The binder covered a patch of a bacterial nucleotidyltransferase domain-containing protein where a helix bearing two phenylalanines lay beside a strand and the short helix and loop that followed it. The starting design was a helical minibinder of 65 residues. Every structure and binding outcome described here was computed, and none was measured.

Target sequence: MRPYIEAYRRRIRGARVSRRQRAELARELALGCAQKLADEFGATRVYLCGSLAEGRFRLTSDIDLAVEGLAPEKFFKASAAIARFARDFDVDLIPFETYKYQAEILEKGQILYECNREQSVAPAQCCPKKRAGEVE

Starting binder: MSPADKYLFRIFIYMMIEVLENRISLKEFEKTFKKLMKNSKGEEFEKELKKIFLLFLKLYEKKNQ

Each round mutated the current lead, meaning the best binder up to that point.

## Round 1: L8I

For L8I, predicted affinity showed no real departure from the starting design, which remained the current lead. Leucine and isoleucine at this helix 1 position both rested against target T98, suggesting that the contact tolerated either branching pattern.

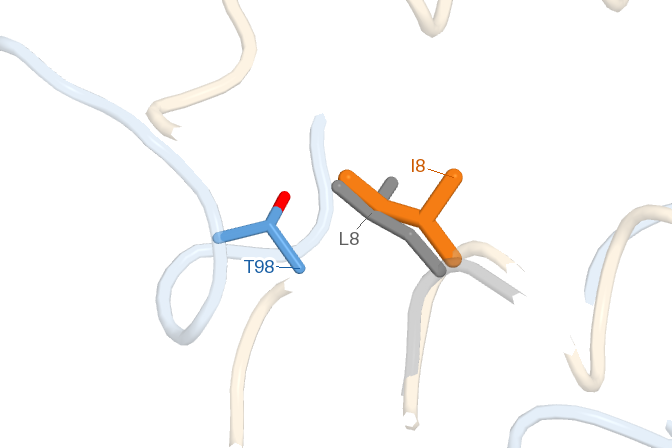
L8I beside target T98, with the old side chain in gray, the new one in orange and target residues in blue. Dashes in these pictures mark polar contacts in a single prediction; a bond that most other predictions lack is treated as absent in the text.

## Round 2: N39Q

The N39Q variant was predicted to bind more tightly than the current lead and replaced it. Asparagine, in the loop after binder helix 2, had touched only target Y99. Glutamine kept that contact, reached target I94, hydrogen-bonded to D92 and made a main-chain hydrogen bond with K100. Its extra methylene probably gave the amide the reach this surface required.

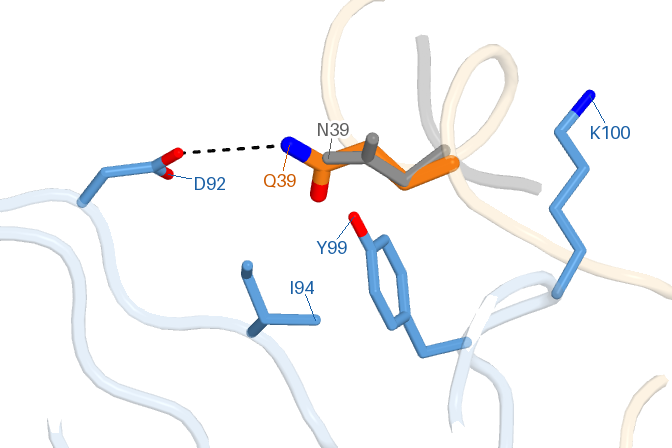
N39Q with target D92, I94, Y99 and K100.

## Round 3: A4Y

With A4Y, the computed result was a large loss of binding relative to the current lead. Alanine in helix 1 had sat against target T98, whereas the variant could not be placed on the target with confidence. There may have been too little room for an aromatic ring, and alanine was retained.

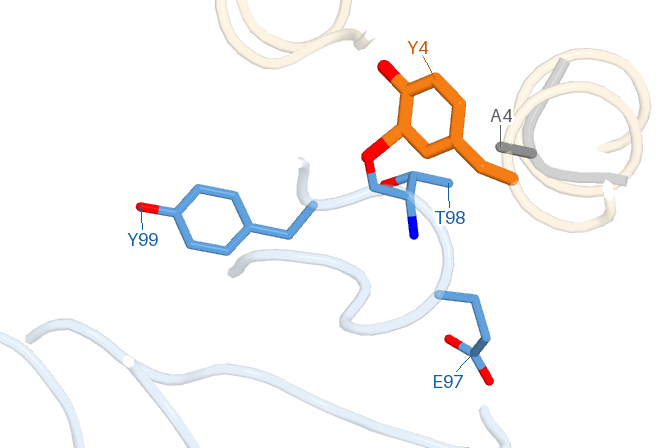
A4Y with target E97, T98 and Y99.

## Round 4: Y7M/I24A/E28A/T32E

Prediction placed Y7M/I24A/E28A/T32E above the current lead, and all four mutations were carried forward. Binder M7 gave up tyrosine's hydrogen bond to the target L70 backbone and its contact with P95, but stayed against P72, E97 and T98. Binder A24 still touched target F76, and A28 now joined it. Where threonine had only grazed target F75, binder E32 lay against F75 and F76 and hydrogen-bonded to S79.

Elsewhere, binder E18 gained a salt bridge to target K77, binder R23 came near that same positive charge, and binder L8 left target T98. Fuller coverage of the two phenylalanines plausibly helped, although no single mutation could be credited.

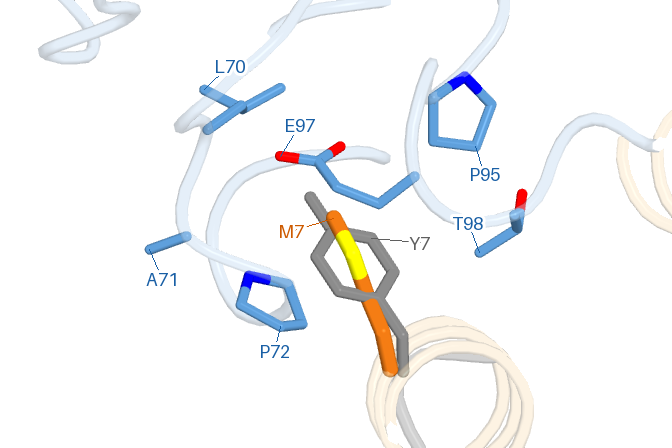
Y7M with target L70, P72, P95, E97 and T98.

## Round 5: M7D/F29L

For M7D/F29L, predicted affinity declined steeply from the current lead, and the pair was dropped. Binder M7 had contacted target P72, E97 and T98, while binder F29 had only brushed target F76. No reliable binding arrangement emerged for the variant. Aspartate may have been repelled by target E97 while removing nonpolar contact, but an effect of F29L on the binder's fold could not be excluded.

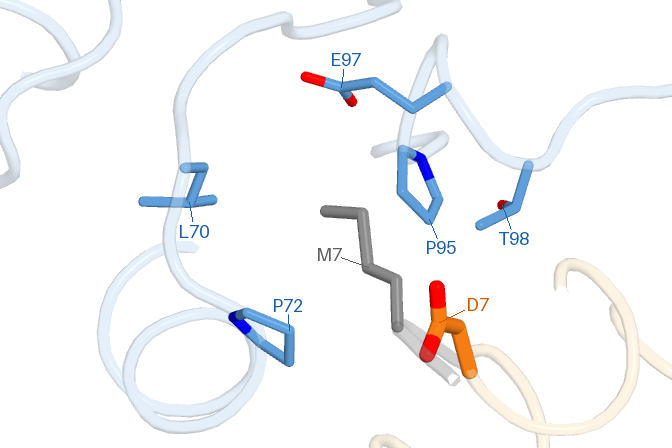
M7D with target L70, P72, P95, E97 and T98.

## Round 6: R10Q/S40Q

The R10Q/S40Q complex was modelled as tighter, making this variant the current lead. Binder Q10 stayed against target P72 without arginine's salt bridge to E73, and Q40 in the binder loop made only a glancing contact with target K100. Binder L8 returned to target T98, binder Y14 reached target P72, and binder K35 hydrogen-bonded to the target V91 backbone.

The salt bridge from binder E18 to target K77 disappeared, as did backbone hydrogen bonds from binder K38 and Q39 to target K100. The cause of the gain was unclear, but neither lost salt bridge seemed essential.

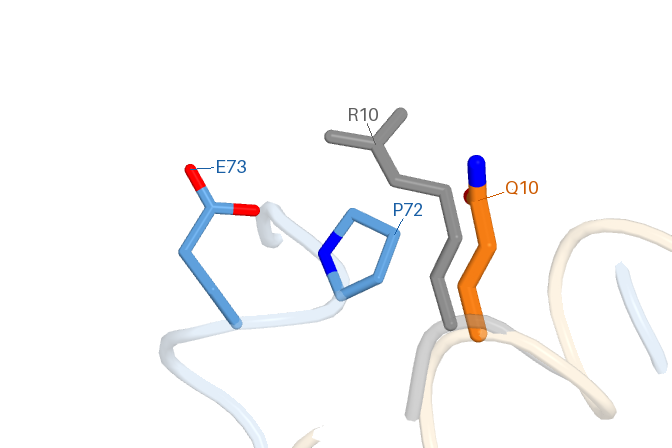
R10Q with target P72 and E73.

## Round 7: M7Y/A24G

M7Y/A24G gave a large loss in predicted binding relative to the current lead and was not kept. Tyrosine recovered its hydrogen bond to the target L70 backbone, but glycine in the binder loop scarcely reached target F76. Binder V19 picked up a contact with F76, while binder E32 lost target F75. Removing alanine's methyl group may have loosened the loop and the fit around the phenylalanines, though tyrosine could also have contributed.

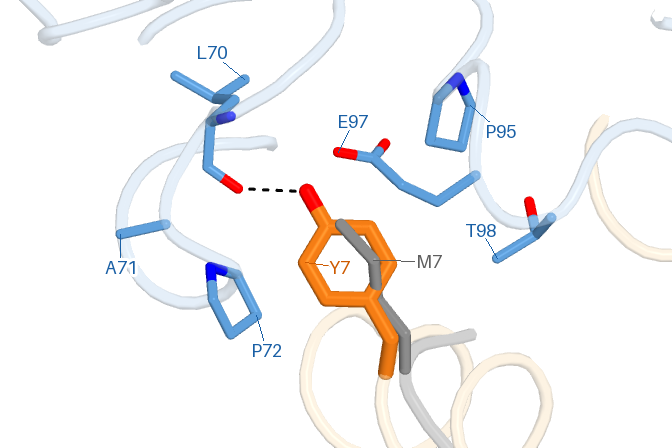
M7Y with target L70, P72, P95, E97 and T98.

## Round 8: K27E/L54N/K62R

The calculations put K27E/L54N/K62R about level with the current lead, which stayed in place. Binder position 27 in helix 2 and positions 54 and 62 in helix 3 had no consistent target contact before or after, in keeping with that outcome.

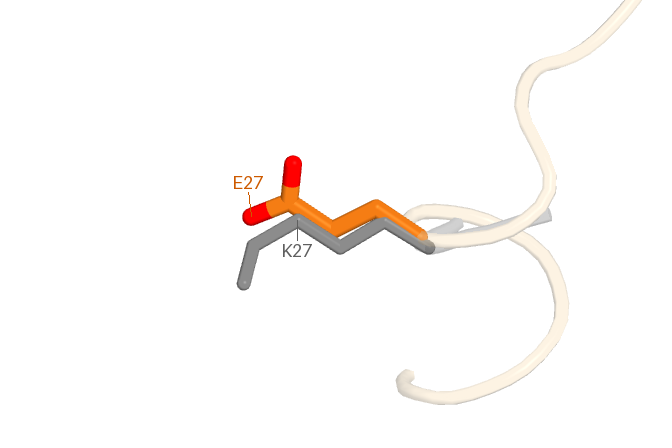
K27E, with no target residue near enough to be drawn.

## Round 9: E18S

For E18S, expected affinity was essentially that of the current lead, so glutamate stayed. Both side chains touched target F76 from binder helix 1. The salt bridge to target K77 had already gone in round 6, which may explain why the charge was dispensable.

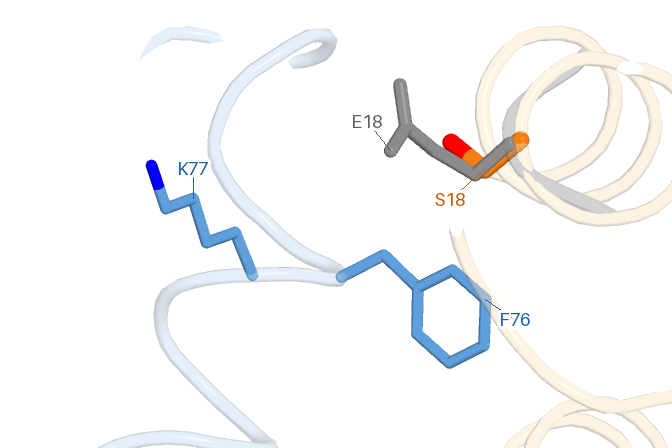
E18S with target F76 and K77.

## Round 10: Y14L/E18K/L36E/K41L

The Y14L/E18K/L36E/K41L variant was predicted to bind far less tightly than the current lead and was discarded. Its position on the target was too uncertain to assign contacts. Previously, binder Y14 had covered target P72 and E73, binder E18 had touched F76, binder L36 had rested on F75 and P95, and binder K41 had skimmed K100.

Putting a carboxylate on the nonpolar patch beneath binder L36 was a plausible cause. So were the loss of the tyrosine ring and a new positive charge near target K77, and these effects could not be separated.

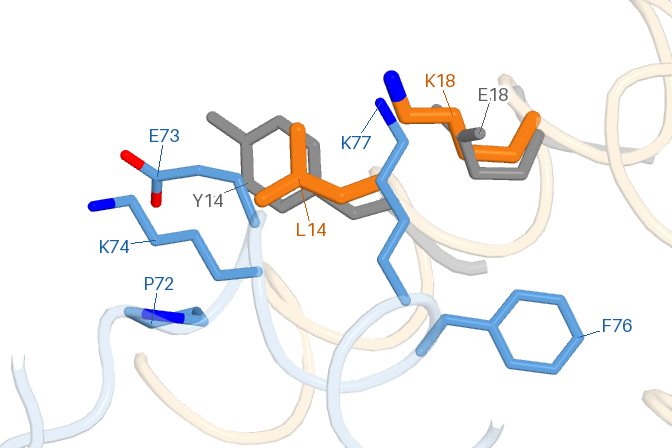
Y14L and E18K, with the variant laid onto the earlier design's pose, beside target P72, E73, K74, F76 and K77.

## Round 11: M7Y/K35R/Q39N

With M7Y/K35R/Q39N, the computed result was a loss of binding, and the current lead stood. Binder Y7 again hydrogen-bonded to the target L70 backbone. Binder R35 kept the salt bridge to target D92 but lacked lysine's hydrogen bond to the V91 backbone. Both glutamine and asparagine at binder position 39 touched just target Y99 in these models. Round 2 nevertheless suggested that returning to asparagine accounted for some of the loss.

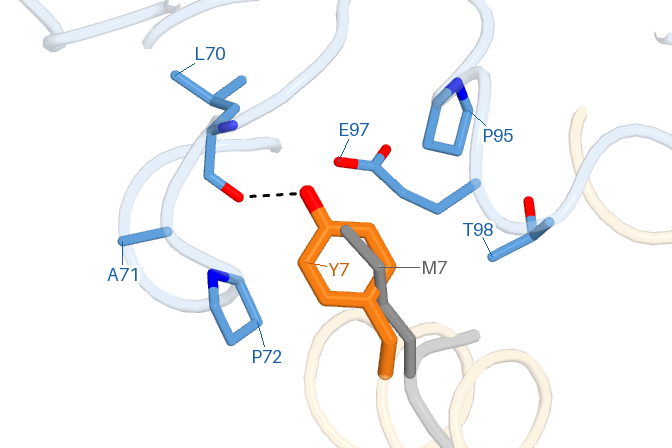
M7Y beside target L70, A71, P72, P95, E97 and T98.

## Round 12: K50E

Prediction placed K50E below the current lead, so lysine was retained. Neither residue at this helix 3 position made lasting contact with the target, and the contacts did not explain the result. The charge reversal might have affected the binder's fold or longer-range electrostatics.

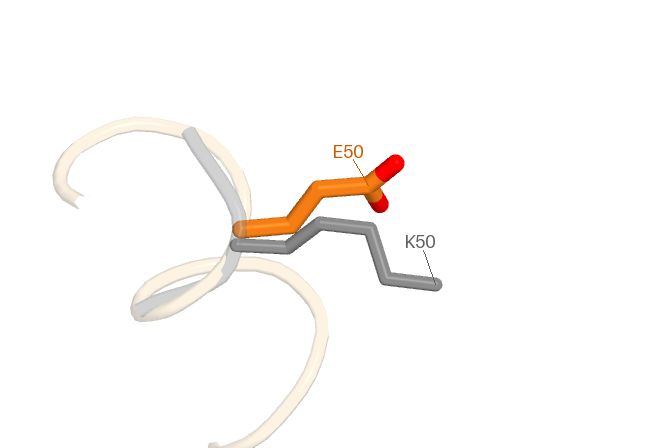
K50E, with no target residue close enough to show.

## Round 13: A4K/Q10F/Y14H/Q39I

For A4K/Q10F/Y14H/Q39I, modelled affinity declined from the current lead, and none of the four was kept. Binder K4 and F10 preserved the contacts with target T98 and P72, respectively. Binder H14 held target E73 but lost P72, while binder I39 touched target I94 as well as Y99. The smaller ring at position 14 or the missing amide at 39 might have mattered, but neither was tested alone.

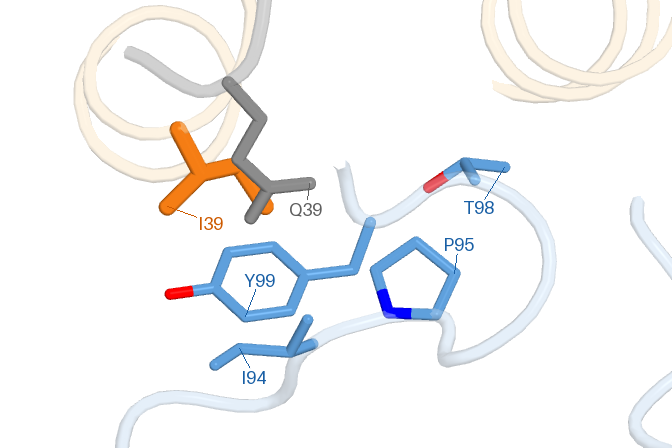
Q39I with target I94, P95, T98 and Y99.

## Round 14: F9M/I17V/K38R

The F9M/I17V/K38R variant was predicted to bind more tightly and became the current lead. Binder positions 9 and 17 in helix 1 and 38 in the loop had no persistent target contact in either design. Direct contacts therefore offered no explanation, though a change in the binder's own packing was possible.

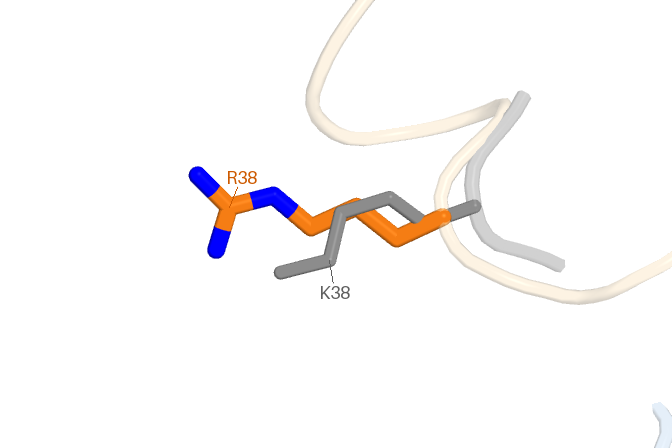
K38R, with no target residue within drawing range.

## Round 15: E21K

E21K gave approximate parity with the current lead in computed binding and was not adopted. Neither side chain at this helix 1 position engaged the target steadily. Binder E32 lost its contact with target F76 at no evident cost.

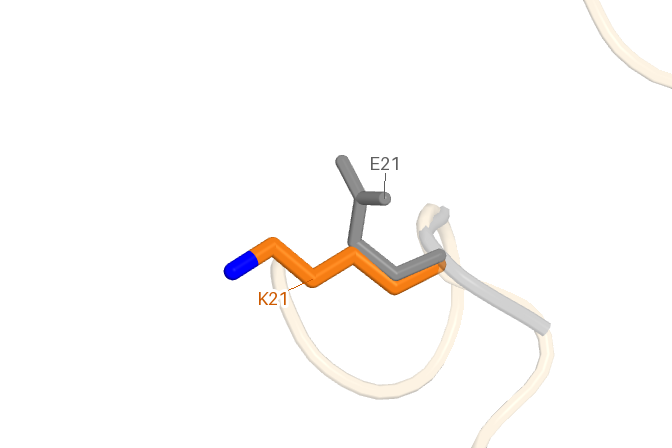
E21K, with no target residue near enough to appear.

## Round 16: M16V/K27E/K41E

The calculations put M16V/K27E/K41E far below the current lead, and the set was dropped. Binder positions 16 and 27 still had no regular target contact. Binder K41 had grazed target T98, whereas E41 lay against target Y101. Nearby, binder Q39 gained contact with target I94 but lost the hydrogen bonds it made in the current lead to the backbone of target T98 and K100.

K27E had been tolerated within the round 8 set, so a loop shift from K41E or altered internal packing from M16V seemed the likelier cause.

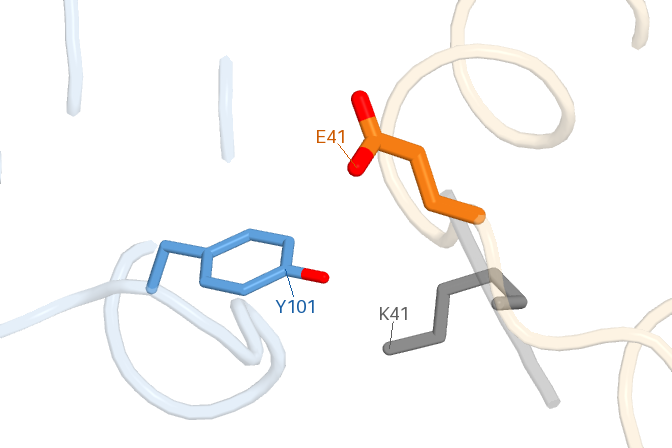
K41E beside target Y101, with the old binder laid onto the new pose.

## Round 17: A24S

For A24S, predicted affinity showed no clear departure from the current lead, and alanine stayed. Serine preserved the binder loop's contact with target F76. Together with the glycine variant in round 7, this suggested that a small side chain was enough, while having none might not be.

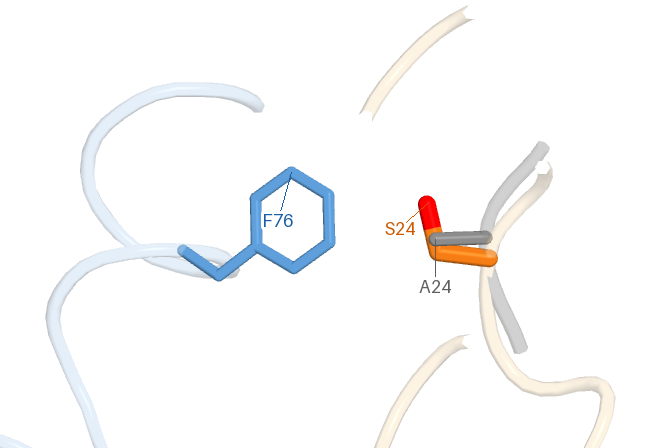
A24S with target F76.

## The resulting design

The best design overall came from round 14, and its predicted binding was far better than that of the starting binder. It carried Y7M/F9M/R10Q/I17V/I24A/E28A/T32E/K38R/N39Q/S40Q, and its interface was modelled with confidence.

Final binder: MSPADKMLMQIFIYMMVEVLENRASLKAFEKEFKKLMRQQKGEEFEKELKKIFLLFLKLYEKKNQ

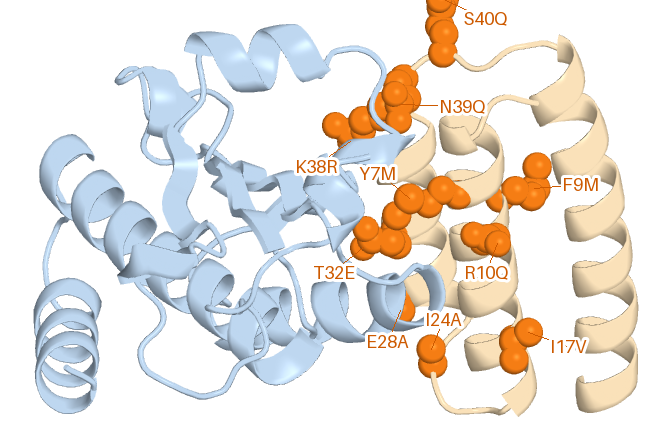
The whole final complex, with the target in pale blue, the binder in pale orange and side chains that differ from the start as orange spheres.

## What the predictions favored

The predictions favored largely nonpolar coverage of target P72, F75, F76 and P95. Binder I11 and L36 covered F75 and P95, while binder M7, Q10, I11 and Y14 gathered around P72. Target F76 was surrounded by binder M15, E18 and E32 together with small side chains at 24 and 28. Methionine appeared preferable to tyrosine at binder position 7 despite making one hydrogen bond fewer, although that exchange was never isolated. Binder I11 and M15 were never varied.

At the edges, the models favored long polar side chains: binder E32 reaching target S79, binder K35 pairing with target D92 and the V91 backbone, and binder Q39 lying on target Y99 and bonding to the neighboring backbone. Glutamine at 39 had the firmest support, since it improved predicted binding on its own.

The clearest things to avoid in the binder were tyrosine at 4 and glutamate at 50, each unfavorable as a single mutation. Combined mutations also argued, less certainly, against acidic residues at 7, 36 and 41, glycine at 24, and smaller replacements for Y14.